Engineer: The target is a ketosteroid isomerase-related protein from Bradyrhizobium: MPSHVDLAKLFLNILGSGNLSSLKDIFSEDIRIEYPGLRAVTGSGKVVLLLKRIFSQFETLRFEALDFIQDGEKLCVTWKNDGRLKTGDAFRNEGATVLHIKNGAIDYVSDYFKYDRKDTQP

The starting design is a 78-residue minibinder: NSEIEETAKALEKFLKKLPKHPFAYRFIKNFLKEIREAMKKGDYKKAARLAKDAVEMAIIFRENFGLGGDDDYFARRR

In silico complex, binder last:
């Protein structure tokens, strides 16, 4: 059975993979996401569609997981990412993602970004 | 292709409701650009897929921000 840390690493790897349909295999049906700039979005289909569109802007993207802070069902992973937008521009950010994991599935995601959209191009 | 054009016009109308929500505005605006580019290239399969996804995202944003109205095109797309 994968640990909460293993599941968080898998989540980040899928986001960087360009194949986000796999998220449905690790999300609960009633997953809720709190993404910066939006009120909560609920439902695995809606959340996968949202994330697909957000991450479709990247030609390449890699996440490096840094710290893991776990308490029961809750896990916060800090990370750095880097990649290239489809426009050709370099991209990087840092942040933290709070996950709730129950019964081997992620049922909540909340993202916190270190850099604003305008500051993500070195 | 008349259905894709009808969807694009509905999305343009929806954009006018979004000025207070810059993330959602840019999201829908980018869909419109991609749809137009696919139509220019004759890639109607891609344009149709993009249009379907754009309608689904417009429905999500409509609900998320409470942008409904009696004549809302997206109220019928469930």
């Amino acid at each position: 059975m994968p640990s909460h840390v293993d599941l968080a690493k898998l989540f980040l790897n899928i986001l960087g993979s360009g194949n986000l349909s796999s998220l449905k295999d690790i999300f609960s049906e009633d997953i809720r996401i709190e993404y910066p700039g939006l009120r909560a979005v609920t439902g695995s289909g809606k959340v996968v569609l949202l994330l697909k569109r957000i991450f479709s802007q990247f030609e390449t993207l890699r996440f490096e997981a840094l710290d893991f802070i776990q308490d029961g069902e809750k896990l916060c992973v800090t990370w750095k990412n880097d990649g290239r937008l489809k426009t050709g521009d370099a991209f990087r950010n840092e942040g933290a993602t709070v996950l709730h994991i129950k019964n081997g599935a992620i049922d909540y995601v909340s993202d916190y970004f270190k850099y604003d959209r305008k500051d993500t191009q070195p | 292709n008349s259905e894709i054009e009808e969807t694009a016009k509905a999305l343009e109308k929806f954009l006018k409701k979004l000025p207070k929500h810059p993330f959602a505005y840019r999201f829908i605006k980018n869909f419109l650009k991609e749809i137009r580019e696919a139509m220019k290239k004759g890639d109607y399969k891609k344009a149709a897929r993009l249009a379907k996804d754009a309608v689904e995202m417009a429905i999500i944003f409509r609900e998320n921000f409470g942008l409904g109205g009696d004549d809302d095109y997206f109220a019928r797309r469930r």

What is the site like?

Analyst: The target's helices supply Lys46, Leu49, Leu50, Arg53, Ile54 and Arg117, and a loop runs from Tyr35 to Val41, so hydrophobic side chains lie among positive charges. Every structure and change in binding here is predicted rather than measured. The starting design, our first baseline, has no reliable placement on the target.

Engineer: The first step is Phe65Leu in binder helix 3, where the old contacts are unknown. Is the effect on affinity positive, negative, or null?

Analyst: Null, as predicted. The binder's placement remains uncertain, and the baseline stays.

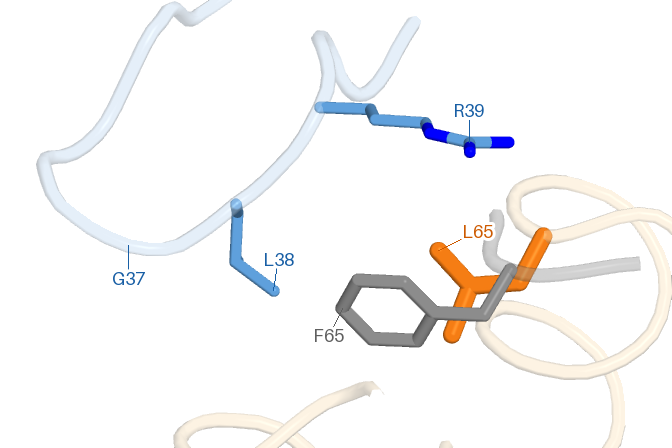
Phe65Leu with target Gly37, Leu38 and Arg39, showing the old side chain in gray, the new one in orange and target residues in blue. In every panel, a dashed line is a polar contact in that particular model; only those that persist from model to model count as bonds in the text.

Engineer: Next is Glu34Arg in helix 2, also without known contacts. What happens to binding?

Analyst: Predicted binding decreases, so Glu34 stays. No clear pose emerges, though an added positive charge may suit this basic site poorly.

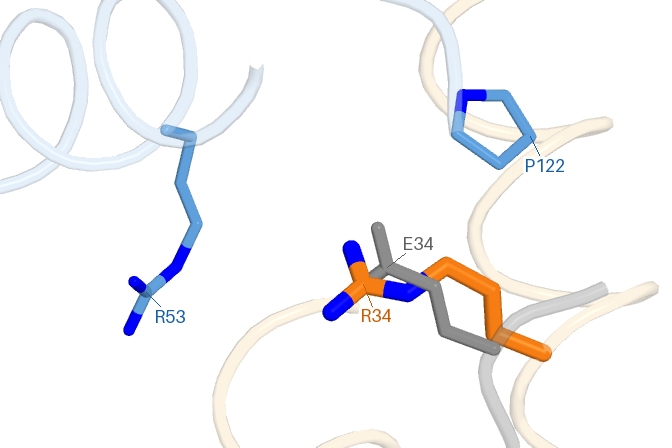
Glu34Arg with target Arg53 and Pro122.

Engineer: Does Phe27Tyr, adding a hydroxyl to an unplaced ring in helix 2, make the binder less effective?

Analyst: Yes, less effective in the prediction, and it is dropped. There are no dependable contacts to explain why.

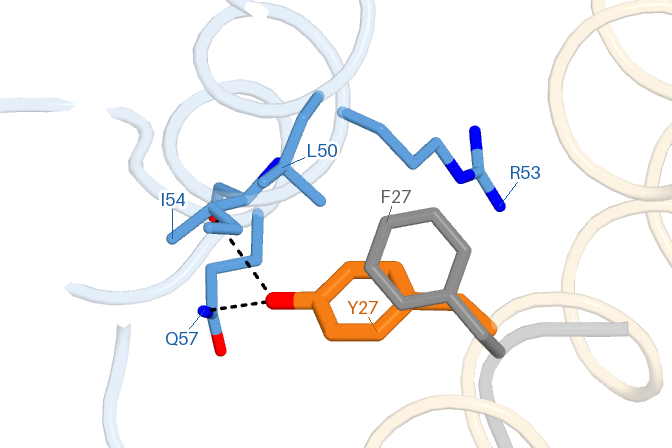
Phe27Tyr with target Leu50, Arg53, Ile54 and Gln57.

Engineer: Arg26Ile removes a helix 2 charge with no established partner. Is the effect positive, negative, or null?

Analyst: Negative for computed affinity, so Arg26 remains. The pose is still unsettled, leaving the cause open.

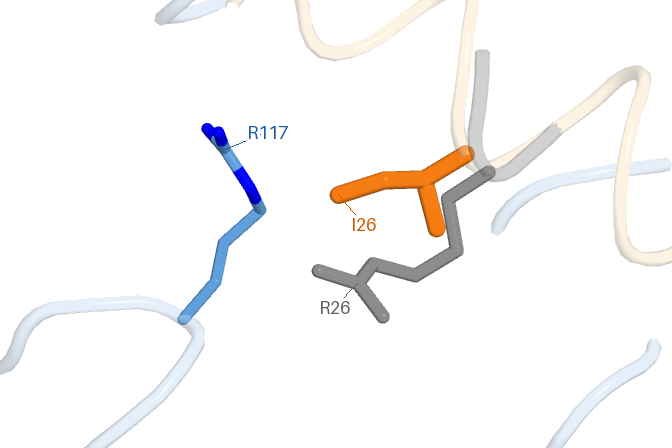
Arg26Ile with target Arg117.

Engineer: Back at the unplaced Phe65 in helix 3, what happens to binding with Phe65Val?

Analyst: Modelled binding stays put, as does the baseline. The valine grazes target Arg39, apparently too lightly to matter.

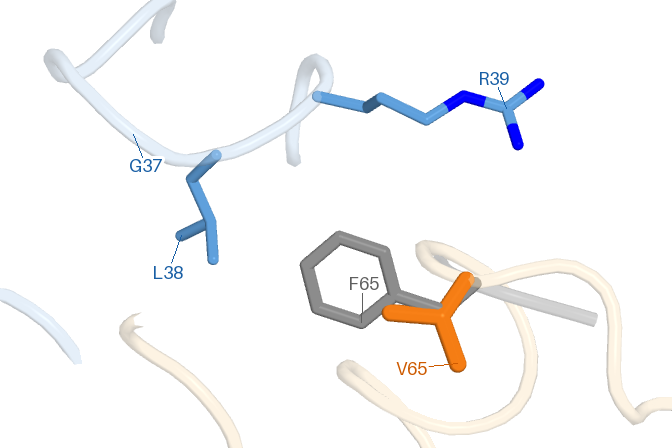
Phe65Val with target Gly37, Leu38 and Arg39.

Engineer: Phe23Asp swaps a helix 2 ring, contacts unknown, for an acid. Is the binder less effective?

Analyst: No, it is predicted to be about equally effective, and the mutation is not kept. Neither version docks convincingly, so there may be little to lose.

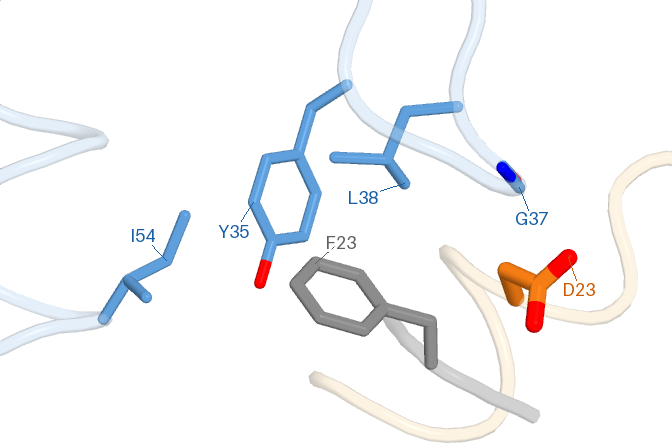
Phe23Asp with target Tyr35, Gly37, Leu38 and Ile54.

Engineer: Ile60Phe enlarges a helix 3 residue whose partners are undefined. Which way does affinity go, if either?

Analyst: The expected effect is negative, so Ile60 stays. The ring may be too bulky, but no trustworthy pose confirms that.

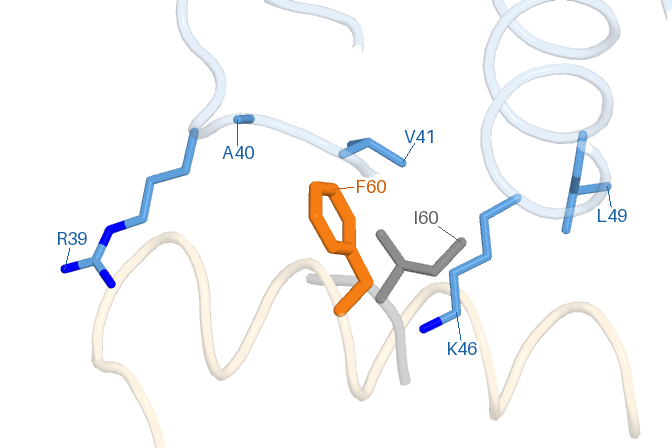
Ile60Phe with target Arg39, Ala40, Val41, Lys46 and Leu49.

Engineer: Met57, in helix 3, has no assigned contacts either. What happens with Met57Leu?

Analyst: Predicted binding holds about level. The binder still finds no definite position, and the baseline is unchanged.

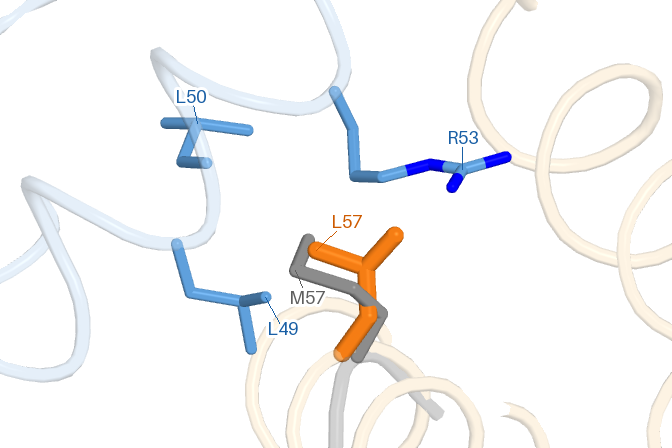
Met57Leu with target Leu49, Leu50 and Arg53.

Engineer: Does Asp53Asn, neutralizing a helix 3 acid with no known partner, render the binder less effective?

Analyst: Yes, by prediction, so it is set aside. Losing negative charge could hurt near a basic site, though the placement remains doubtful.

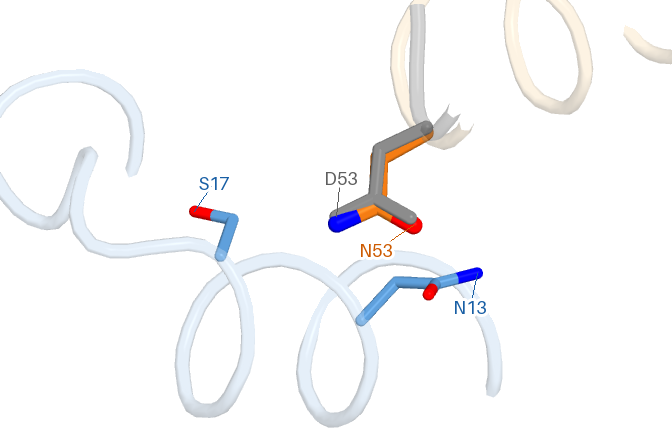
Asp53Asn with target Asn13 and Ser17, the old binder laid onto the new pose.

Engineer: Asp53Phe replaces that same acid with a ring. Positive, negative, or null?

Analyst: Negative for modelled affinity, again without a firm pose, and Asp53 stays. Both replacements remove the charge, which suggests that it is useful.

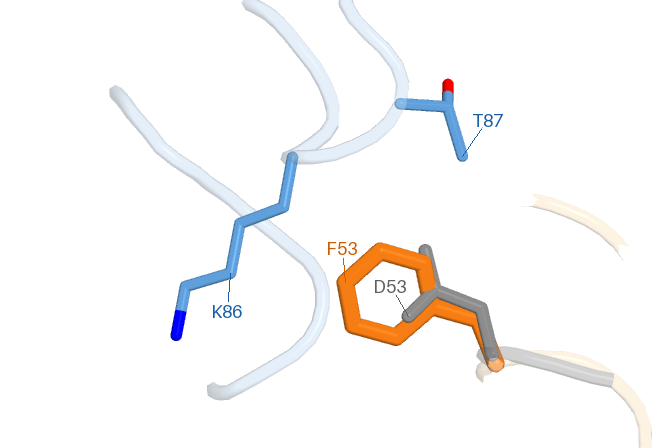
Asp53Phe with target Lys86 and Thr87, the old binder laid onto the new pose.

Engineer: Asn64Phe replaces a helix 3 amide whose contacts are unresolved. What happens to binding?

Analyst: Computed binding decreases, so Asn64 remains. The ring cannot hydrogen-bond as the amide can, but with the docking uncertain, that is only a possible cause.

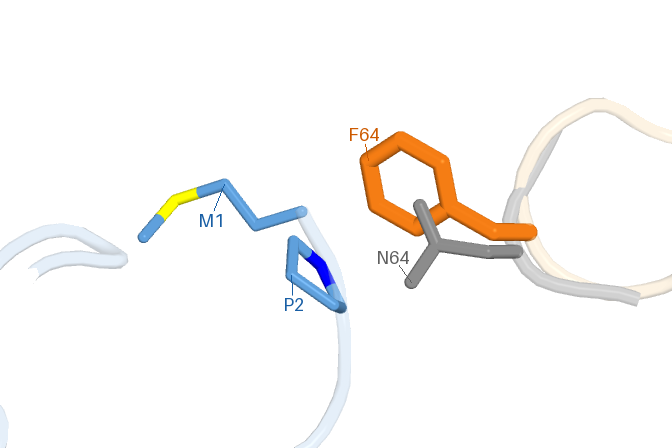
Asn64Phe with target Met1 and Pro2, the old binder laid onto the new pose.

Engineer: Does Phe61Met, at another unplaced helix 3 residue, make the binder less effective?

Analyst: No, about equally effective in the model. There are no reliable contacts to interpret, and the starting design is still the baseline.

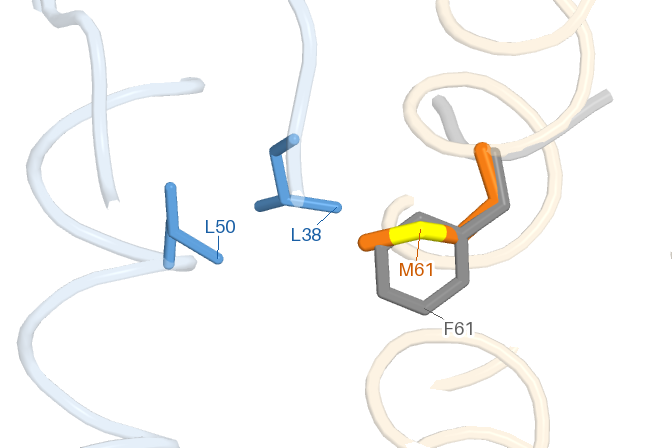
Phe61Met with target Leu38 and Leu50.

Engineer: Phe27Met trades a helix 2 ring with no known contacts for a flexible chain. Is the effect positive, negative, or null?

Analyst: Positive, with a large predicted gain, and this becomes the baseline. The binder now takes a defined position, with its Met27 against target Arg53. Since tyrosine fares worse than phenylalanine here, methionine probably fits where a rigid ring cannot, bending along the hydrocarbon part of the arginine.

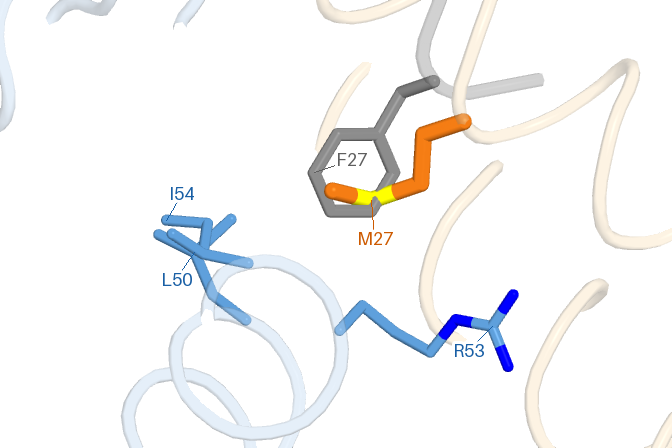
Phe27Met with target Leu50, Arg53 and Ile54.

Engineer: In this baseline, Met57 of helix 3 rests against target Leu49, Leu50 and Arg53. What happens to binding with Met57Ile?

Analyst: Predicted binding increases, and the mutation is carried forward. Ile57 keeps target Leu49 and Leu50 but leaves Arg53, while binder Met27 gains contact with Leu50. The stiffer, beta-branched side chain may let both helices settle better. Leucine's null result comes from the undocked starting design, so the two are not directly comparable.

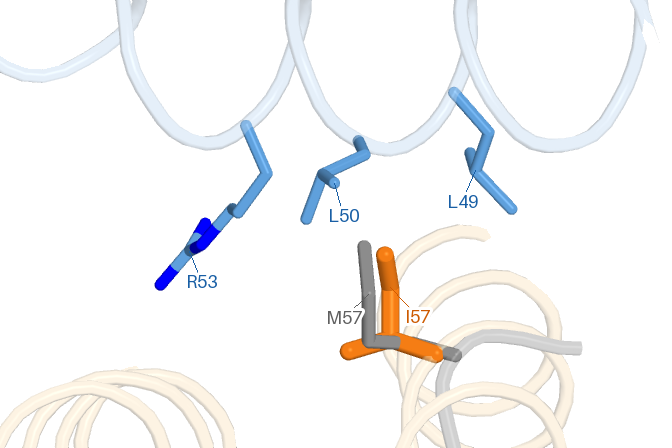
Met57Ile with target Leu49, Leu50 and Arg53.

Engineer: Phe23 in helix 2 nestles among target Tyr35, Leu38 and Ile54. Does Phe23Tyr render the binder less effective?

Analyst: Yes, far less effective by prediction, so Phe23 stays. The tyrosine keeps Tyr35 but loses Leu38 and Ile54. Binder His21 now touches target Gly37 and hydrogen-bonds to its backbone, without making up the loss. The hydroxyl is probably costly to bury in this hydrophobic patch and displaces the ring. Aspartate's earlier neutrality likely reflects a design with no settled interface to disrupt.

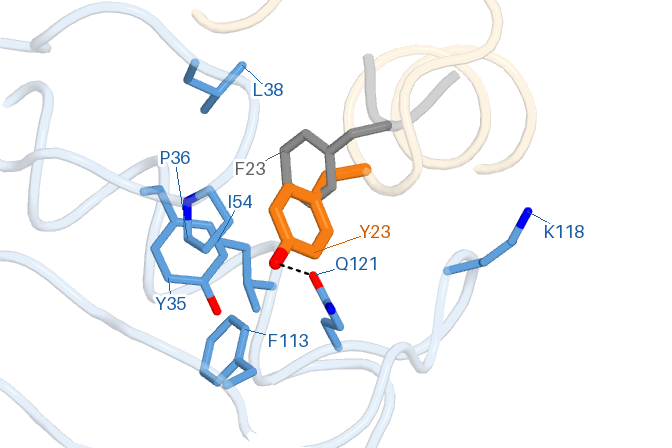
Phe23Tyr with target residues including Tyr35, Pro36, Leu38 and Ile54.

Engineer: Asn30 in helix 2 only brushes target Arg53. Is the effect of Asn30Ser positive, negative, or null?

Analyst: Positive for computed affinity, giving a new baseline. Ser30 hydrogen-bonds to Arg53, and binder Ile57 gains contact with that arginine while losing target Leu50. The shorter side chain seems to put its oxygen where the arginine can reach it, though the repacking may also contribute.

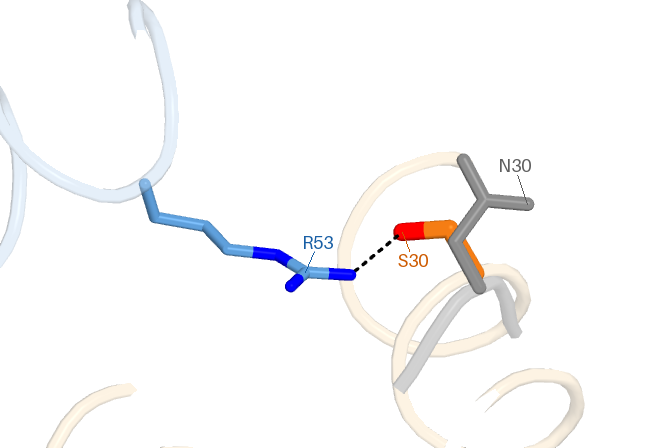
Asn30Ser with target Arg53.

Engineer: Lys16 in helix 1 makes no lasting contact with the target. What happens to binding with Lys16Glu?

Analyst: Binding is expected to stay put, and Lys16 is retained. The glutamate finds no consistent partner either, so it is probably too distant for the charge reversal to count.

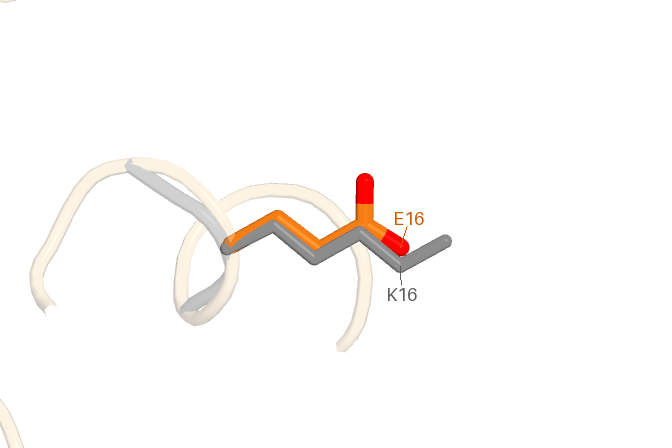
Lys16Glu, with no target residue near enough to be drawn.

Engineer: Which design is best overall?

Analyst: The one carrying Phe27Met, Met57Ile and Asn30Ser. It has a confidently modelled interface and is predicted to bind far better than the start. Its sequence is: NSEIEETAKALEKFLKKLPKHPFAYRMIKSFLKEIREAMKKGDYKKAARLAKDAVEIAIIFRENFGLGGDDDYFARRR

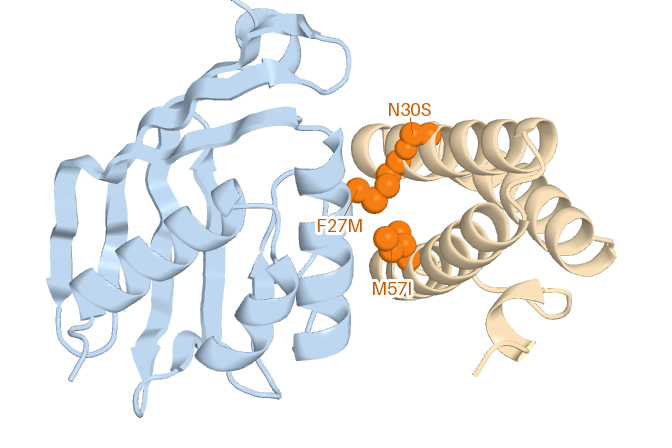
The whole final complex, with the target in pale blue, the binder in pale orange and the side chains that differ from the start as orange spheres.

Engineer: What does this target want from a binder?

Analyst: The predictions favor a closely fitted hydrophobic face on helices 2 and 3, with polar partners for the target's positive charges. Target Arg53 is central: binder Met27, Phe31 and Ile57 lie against it, Ser30 hydrogen-bonds to it, and Glu34 forms a salt bridge. The preferred side chains are flexible and nonpolar at binder position 27, which also reaches target Leu50 and Ile54, small and hydrogen-bonding at 30, and beta-branched and hydrophobic at 57. Position 23 favors a plain aromatic ring against target Tyr35, Leu38 and Ile54.

Along helix 3, binder Asp53, Glu56 and Ile57 cover target Leu49, Ile60 meets target Val41 and Lys46, and Phe61 and Phe65 rest on target Leu38. Binder Glu63 pairs with target Lys46, and Asn64 hydrogen-bonds to the backbone of target Arg39 and Ala40. The neutral mutations at 61 and 65 come from the undocked design, so they say little about tolerance in this interface.

The predictions argue most clearly against tyrosine at binder position 23 and aromatic rings at 27. With less structural support, they also disfavor phenylalanine at 60 or 64, arginine at 34, and losing the acid at 53. Binder Arg26 lies against target Arg117 despite their like charges, yet isoleucine there lowers predicted binding in the starting design, so an apparent repulsion alone is not enough reason to replace a residue.